# Shaping a Nanobody Interface on a DUF2622 Domain-Containing Protein

The target is a DUF2622 domain-containing protein from Enterobacterales.

Target sequence: MPEFTVRVELSDPENADYVLLTQKMEKEGFKKEINGLKGKYILPLAEFNYHTETKGHKEVIELAFSIAEKITLNPAILVTEVKNRAWKGLERL

Starting nanobody, numbered sequentially along the chain as shown: DVQLVESGGGLVQPGGSLRLSCAASGDTSTILFMGWYRQAPGKQRELVATIWVGGTTNYADSVKGRFTISRDNAKNTVYLQMNSLRPEDTAVYYCNARAVANPYSLEDYWGQGTLVTVSS

Backbone model:
């Protein structure tokens, strides 16, 4: 199953804007958590994980952009299809 | 700042049910998720269940199928419905919220805890 890391950078955000972004992204199947060896970890504030059987990176970015542009003007979005990931310093659930 | 107030703990027989509540107040628009953790005497605090602002839930394996976390969106209140309680569920249950403190970090907020005792 293809898996994507999606970074959404809001312009001039308030803290509540990232909460609203997270809420709206979750409704579309994006998650703010990833599985690690010791349980689930919380992604950085601007980042999401996305699994899909049917979408490629171009469709994923359009979906994420459609959400983000309703919150801020000119959001910056990067979608990366995951082969491998590593992290340090993320909080666990 | 966020304040959390738990309620609903008590003494119950094995197989019984309890419903815990946690009301959040203060800067509640910054809350990303809320959840329940528990700590039995002499043990480390452990995750029980969490719910994200968009509705995604997680459960510890030991409570899956028995406990249900839910959220009242209008009241900034989360609930833990605990069914089929067992003596090993005896612990102090703590409400937790994780909120955005600045664009780069989360702050943890904890309630004072509510005791659940499951005993014959």
């Amino acid at each position: 199953m293809p898996e994507f890391t999606v970074r959404v950078e809001l312009s001039d955000p308030e803290n509540a804007d990232y909460v609203l972004l997270t809420q709206k992204m979750e409704k579309e199947g994006f998650k703010k958590e990833i599985n690690g060896l010791k349980g689930k970890y919380i992604l950085p504030l601007a980042e999401f994980n996305y699994h899909t059987e049917t979408k490629g990176h171009k469709e994923v970015i359009e979906l994420a952009f459609s959400i983000a542009e309703k919150i801020t003007l000119n959001p910056a979005i990067l979608v990366t299809e995951v082969k491998n990931r590593a992290w340090k310093g993320l909080e666990r659930l | 700042d966020v304040q959390l107030v738990e309620s609903g703990g008590g003494l119950v027989q094995p197989g019984g049910s309890l419903r815990l509540s946690c009301a959040a107040s203060g800067d509640t628009s910054t809350i990303l998720f809320m959840g329940w953790y528990r700590q039995a005497p002499g043990k480390q605090r452990e995750l029980v269940a969490t719910i994200w602002v968009g509705g995604t839930t997680n459960y510890a394996d030991s409570v899956k199928g028995r406990f249900t976390i839910s959220r009242d969106n209008a009241k900034n209140t989360v609930y833990l419905q605990m069914n089929s309680l067992r003596p090993e569920d005896t612990a102090v249950y703590y409400c937790n919220a994780r909120a955005v403190a600045n664009p780069y970090s989360l702050e943890d907020y904890w309630g004072q805890g509510t005791l659940v005792t499951v005993s014959s």

No binder described here has been made or tested; every structure, contact and binding effect below is a computed prediction.

## The loop tips and the middle of CDR2

Trial 1 made the changes S29R+V100L to the starting design, which was the first current lead. S29, in CDR1, only brushed the target's helix residues A16 and V19. V100, in CDR3, packed against the target's N15 and L45, and its backbone hydrogen-bonded to N15. Once S29R+V100L was made, the binder was predicted to grip the target about as tightly as the current lead did, so the lead stayed as it was. R29 kept the same faint contacts. L100 still packed on N15 and L45 but lost the backbone hydrogen bond, perhaps with little penalty because leucine is as nonpolar as valine and slightly larger.

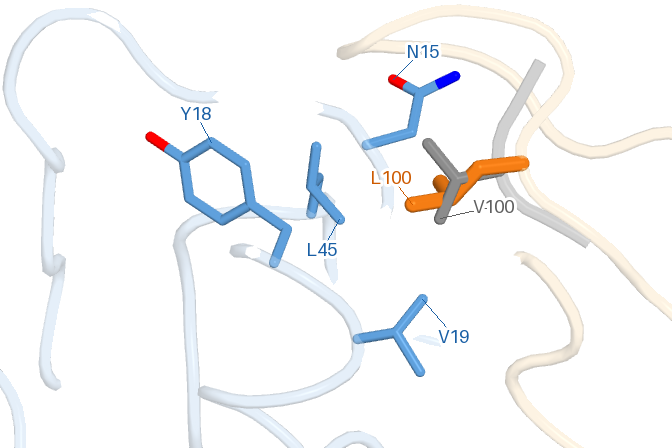
V100L beside the target's N15, Y18, V19 and L45, with the old side chain in gray, the new one in orange and the target's residues in blue. Here and below, any dashes link polar atoms that lie close in one sampled model; the text counts only contacts that most of the models share.

Trial 2 made W52L+G54A+R98Y. In CDR2, W52 packed on the target's E26, K32 and I42 and hydrogen-bonded to E33, while the backbone of G54 hydrogen-bonded to E26. In CDR3, R98 packed on I42, formed a salt bridge with E91, and reached the backbone of R92 with its side chain. For the binder carrying all three changes, association with the target was predicted to be strongly disfavored relative to the current lead, which was kept. The model gave no trustworthy placement, so the new contacts are unknown. One likely factor is the loss of arginine's positive charge opposite E91, but the three changes cannot be separated.

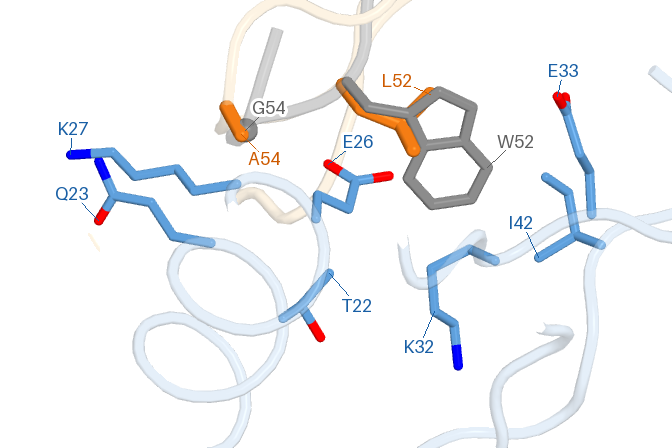
W52L and G54A near the target's T22, Q23, E26, K27, K32, E33 and I42.

Trial 3 made I31L+G54L. I31, in CDR1, made only light contact with the target's V19; G54 again offered its backbone hydrogen bond to E26. The prediction cast the pair as a severe downgrade to binding, and the current lead was retained. No reliable pose emerged. Glycine has no side chain, so the bulk of leucine at position 54 may have crowded the contact with the helix, though I31L was present too.

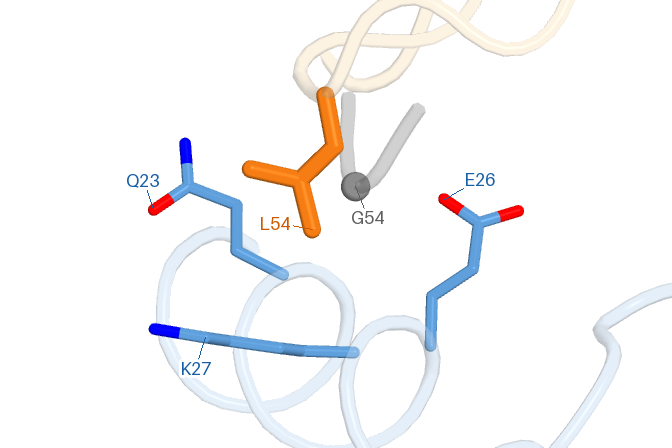
G54L near the target's Q23, E26 and K27.

## The helix face and the far end of CDR3

Trial 4 made T30L+P103M. T30, in CDR1, lightly touched the target's N15 and V19, and P103, in CDR3, did the same to L45. Variant T30L+P103M had a higher predicted affinity for the target than the current lead, and both changes were carried forward. L30 now packed on N15 and A16, and M103 packed on Y18. The added nonpolar surface on both loops probably helped, but the trial does not show how the gain was shared.

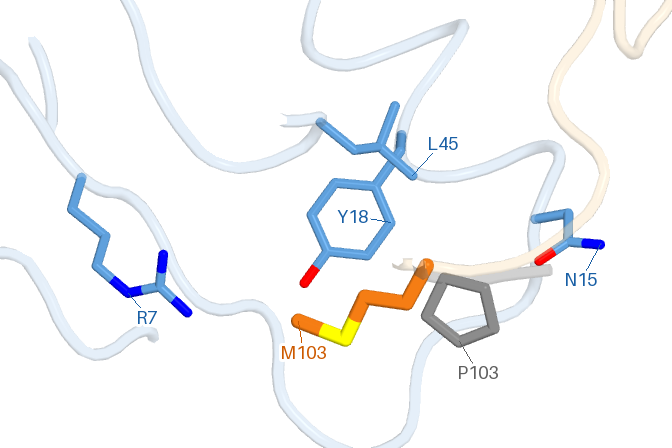
P103M near the target's R7, N15, Y18 and L45.

Trial 5 made L32F+G54Y. The binder's L32, in CDR1, packed on the target's V19 and T22, while the backbone of G54 hydrogen-bonded to E26. The pair appeared, by prediction, to impair binding to the target badly, and the current lead stood. The modelled complex was too uncertain to assign new contacts. Both changes replaced a smaller residue with a large aromatic one, so excess size is a plausible cause, at either position or both.

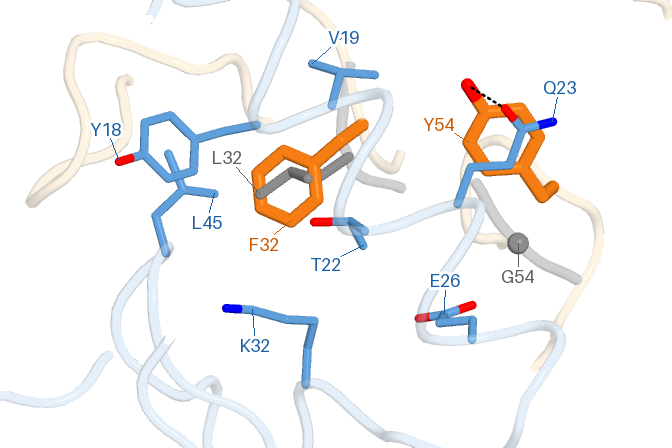
L32F and G54Y near the target's Y18, V19, T22, Q23, E26, K32 and L45.

Trial 6 made the single change E107R. E107 lies late in CDR3 and had no lasting contact with the target. Once E107R was made, the binder was expected to hold the target about as tightly as the current lead did, and the lead was unchanged. R107 made no lasting contact either. Even a full reversal of charge probably matters little where no target residue is near enough to feel it strongly.

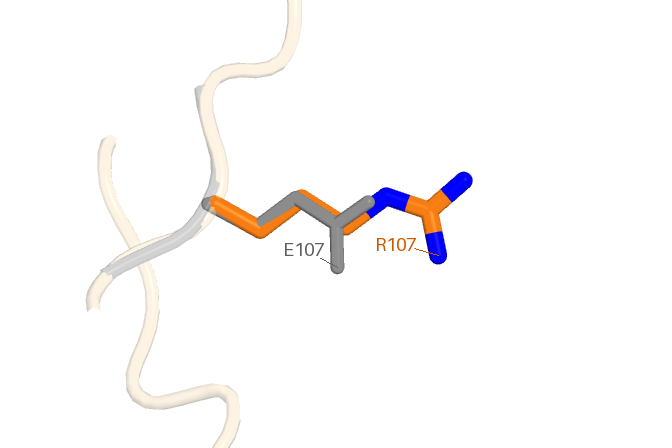
E107R, with no target residue close enough to be drawn.

## CDR2 between helix and strand

Trial 7 made S29H+G54N+N58D. S29 brushed the target's A16 and V19, and G54 held its backbone hydrogen bond to E26. N58, in CDR2, hydrogen-bonded to the strand residues E33 and K40 and packed on K40. For the binder carrying these changes, association was predicted to be far less favorable than for the current lead, which was kept. The new arrangement could not be placed with confidence. Aspartate at 58 would bring a negative charge near the target's E33, a likely source of repulsion, but the other two changes may have contributed.

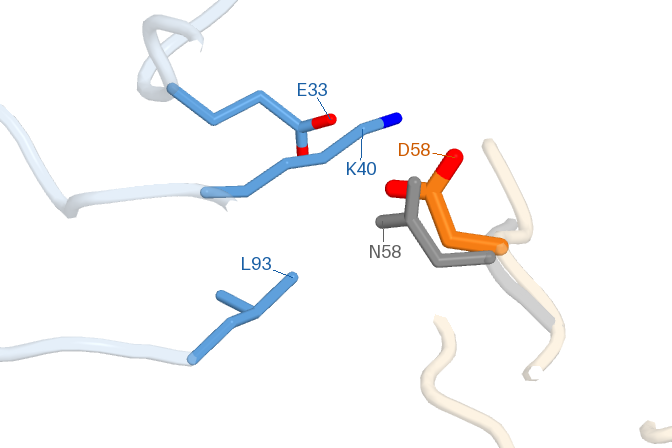
N58D near the target's E33, K40 and L93, with the variant laid onto the earlier design's pose.

Trial 8 made V53S+N102H. V53, in CDR2, packed on the target's V19, T22 and Q23; N102, in CDR3, lightly touched N15 and L45. The pair was modelled as a steep downgrade to binding, and the current lead remained. Here the pose was clear. S53 only grazed Q23 and E26, while H102 kept the light contacts of N102. Elsewhere, the binder's W52 gained packing on T22, and T56 lost its packing on K31. Serine is smaller and more polar than valine, which probably explains the lost packing at 53.

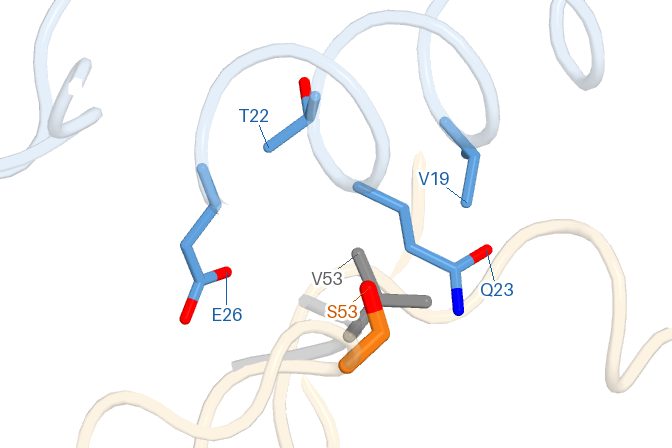
V53S near the target's V19, T22, Q23 and E26.

Trial 9 made I31L+G54L+G55A, which repeated the pair from trial 3 on the newer lead and added a neighboring change. I31 lightly touched the target's V19, G54 gave its backbone hydrogen bond to E26, and G55 made slight contact with E26. Variant I31L+G54L+G55A had a much lower predicted affinity than the current lead, and none of its changes was kept. The new contacts could not be resolved. Side chains now occupied two positions that had none, and crowding beside the helix is a reasonable suspicion.

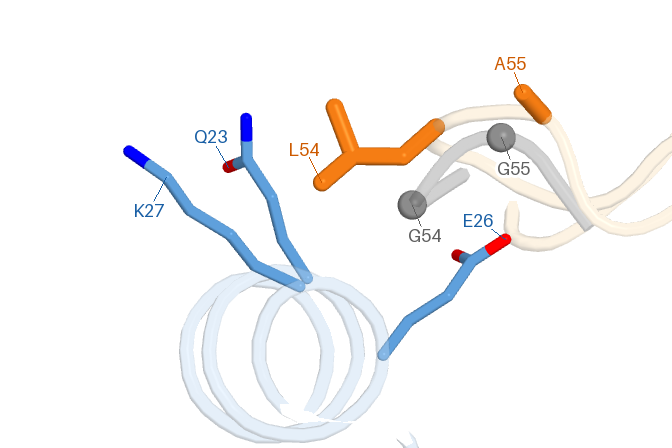
G54L and G55A near the target's Q23, E26 and K27.

Trial 10 made L32I+G54T+R98D, one change in each binding loop. L32 packed on the target's V19 and T22, and G54 hydrogen-bonded to E26 through its backbone. R98 packed on I42 and L93, paired with E91 in a salt bridge, and hydrogen-bonded through its side chain to the backbone of R92. The combination appeared, in the computed ranking, to impair binding greatly, and the current lead was retained. No dependable pose was found. R98D would put a negative charge near E91, turning attraction into repulsion, though the trial does not isolate that effect.

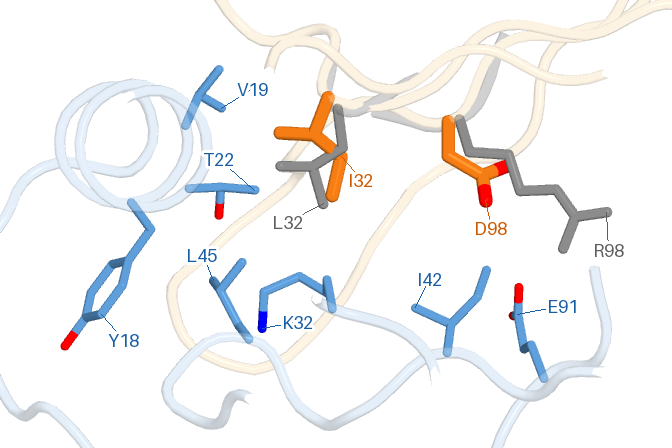
R98D and L32I near the target's Y18, V19, T22, K32, I42, L45 and E91, with the variant laid onto the earlier design's pose.

## The patch around I42 and L93

Trial 11 made F33L+N102S+E107R. F33, in CDR1, packed on the target's I42 and L93. N102 lightly touched N15 and L45, and E107 had no lasting contact. Once the three changes were made, the binder was predicted to grip the target more tightly than the current lead did, and all three were carried forward. The contacts do not explain this gain: L33 touched I42 and L93 more lightly than F33 had, S102 matched N102, and R107 still reached nothing.

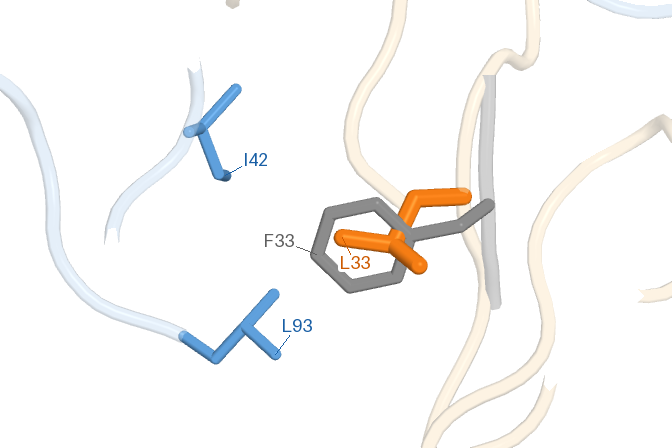
F33L near the target's I42 and L93.

Trial 12 made G54R+M103Y. G54 supplied its backbone hydrogen bond to the target's E26, and M103 packed on Y18. For the binder carrying both changes, association was predicted to be heavily disfavored relative to the current lead, which stayed in place. The model did not settle on a credible pose. Arginine's positive charge might have been expected to suit E26, but its size at a glycine position may have outweighed any such benefit; M103Y cannot be excluded as a cause.

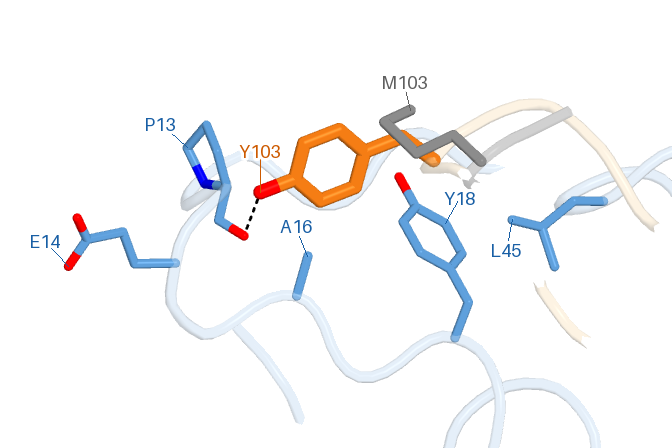
M103Y near the target's P13, E14, A16, Y18 and L45.

Trial 13 made the single change W52F. W52 packed on the target's E26, K32 and I42 and hydrogen-bonded to E33. The prediction made W52F an upgrade to binding, and it was carried forward. F52 packed on E26, K32, E33 and L93, without the hydrogen bond. Around it, the binder's L33 now packed on I42, M103 on L45 and L106 on E91, while L32 lost its packing on V19. Phenylalanine is smaller than tryptophan but still aromatic, and probably let the neighboring side chains settle more closely.

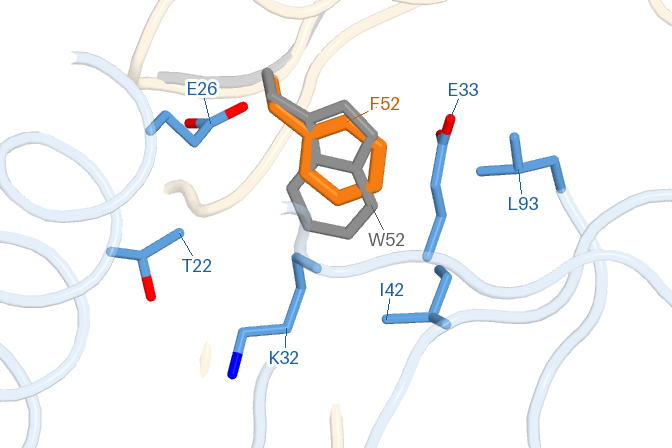
W52F near the target's T22, E26, K32, E33, I42 and L93.

## The CDR1 leucines and their neighbors

Trial 14 made L33I+G54T. L33 packed on the target's I42, and the backbone of G54 hydrogen-bonded to E26. Variant L33I+G54T had a far lower predicted affinity than the current lead, which was kept. Its contacts could not be modelled reliably. Isoleucine is about as large and nonpolar as leucine, whereas threonine adds a side chain where glycine had none. That added bulk may have hurt, but the pair was not separated.

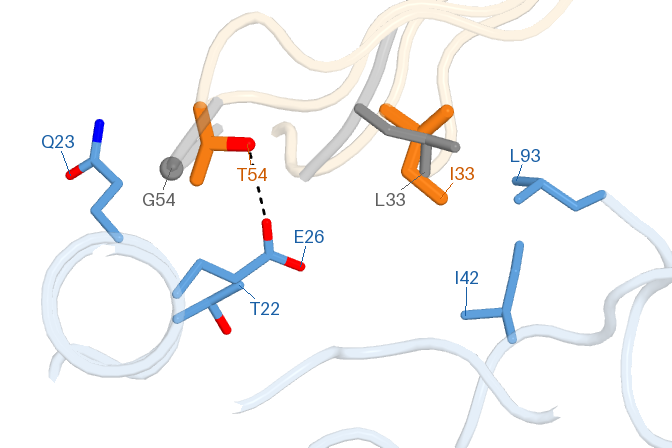
G54T and L33I near the target's T22, Q23, E26, I42 and L93.

Trial 15 made the single change L32V. L32 packed on the target's T22. By prediction, L32V appeared to impair binding to the target, a plain loss rather than a drastic one, and the current lead stood. V32 touched V19 and T22 only lightly, and the binder's L106 lost its packing on E91. Valine is shorter than leucine and probably could not fill the same space.

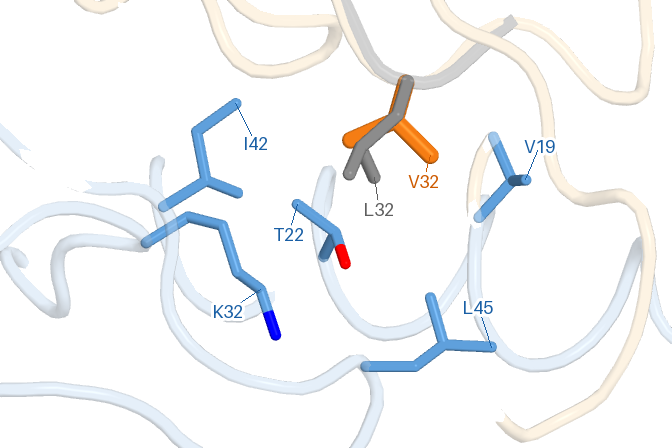
L32V near the target's V19, T22, K32, I42 and L45.

Trial 16 made L32Q+N58F+V100N. L32 packed on the target's T22. N58 hydrogen-bonded to E33 and K40 and packed on K40 and L93, while V100 packed on N15 and L45. Once these changes were made, the binder was predicted to grip the target far more loosely than the current lead did, and none was kept. Q32 lightly touched V19, T22, K32 and L45. F58 kept its packing but lost both hydrogen bonds, and N100 only grazed V19 and L45. The binder's L30 also lost its packing on N15 and A16, and F52 its packing on E33. New contacts from T50, M103 and Y104 to L93, L45 and P44 did not compensate. The likely theme is mismatched polarity, with polar groups replacing greasy ones and the reverse at 58.

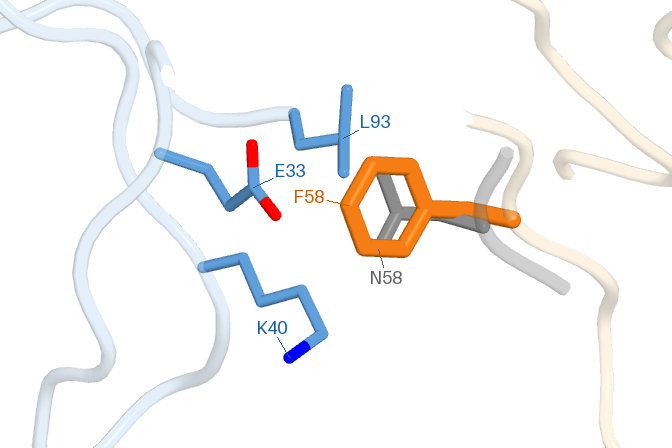
N58F near the target's E33, K40 and L93.

Trial 17 made L30S+F52L+G54A. L30 packed on the target's N15 and A16; F52 packed on E26, K32, E33 and L93; and the backbone of G54 hydrogen-bonded to E26. For the binder carrying all three, association was predicted to be strongly disfavored relative to the current lead, which was retained. S30 only skimmed N15 and V19, L52 packed on just K32 and L93, and A54 packed on E26 without the hydrogen bond. The binder's T56 also lost its backbone hydrogen bond to E26, and N58 its bond to E33. T50 and T57 gained contacts with L93 and K40. Smaller side chains at 30 and 52 probably gave up useful surface, though no single change can be blamed.

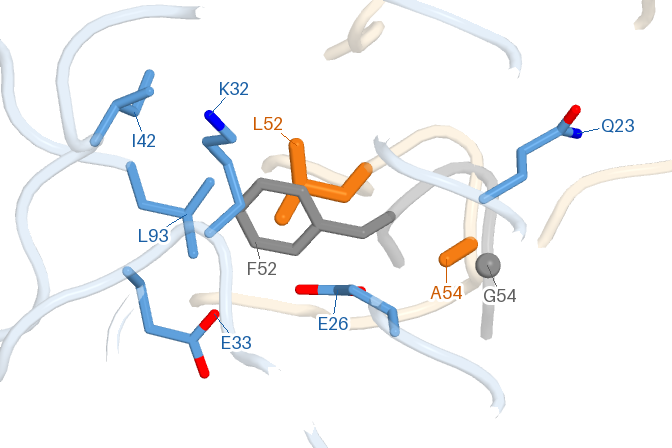
F52L and G54A near the target's Q23, E26, K32, E33, I42 and L93.

## The finished design

The overall best was the lead from trial 13, carrying T30L+F33L+W52F+N102S+P103M+E107R. It was predicted to bind far more strongly than the starting design, with a confidently modelled interface.

Final design: DVQLVESGGGLVQPGGSLRLSCAASGDTSLILLMGWYRQAPGKQRELVATIFVGGTTNYADSVKGRFTISRDNAKNTVYLQMNSLRPEDTAVYYCNARAVASMYSLRDYWGQGTLVTVSS

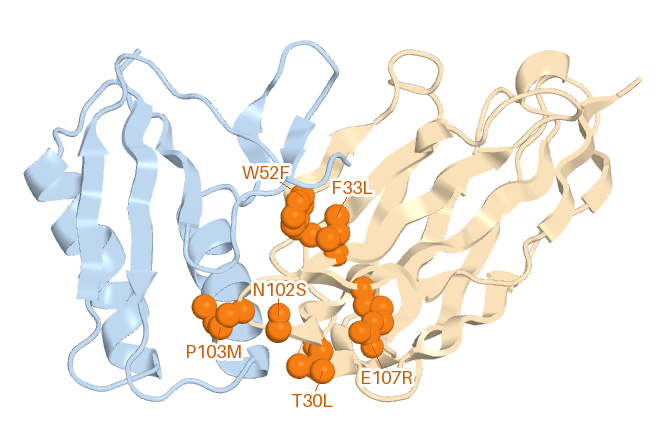
The whole final complex, with the target in pale blue, the binder in pale orange, and the side chains that differ from the start as orange spheres.

## What this target wants from a binder

The predictions favor a nonpolar surface against the target's helix. Leucine at 30, valine at 53 and methionine at 103 supply it, with valine or leucine at 100. Position 32 favors leucine: valine alone weakened predicted binding, and phenylalanine, isoleucine and glutamine appeared only in combinations that fared far worse.

Position 52 favors an aromatic side chain, with phenylalanine predicted to be better than tryptophan. Leucine there fared badly, but always alongside other changes. Leucine at 33 suits the patch around I42, although its benefit over phenylalanine was never isolated.

Polar contacts matter at the strand and the C-terminal loop. Asparagine at 58 can hydrogen-bond to E33 and K40. Arginine at 98 pairs with E91, so a neutral or negative residue there is a poor bet. The binder's D108 sits near E91 with the same charge, a possible weakness that no trial examined.

The clearest caution concerns G54. Every design that altered it was predicted to be far worse, whether the new residue was small, large, polar or charged. Each also carried other changes, so the evidence is consistent rather than conclusive, but the predictions favor leaving this glycine alone. Position 107, which touches nothing, tolerated a reversal of charge and is a safer place for variation.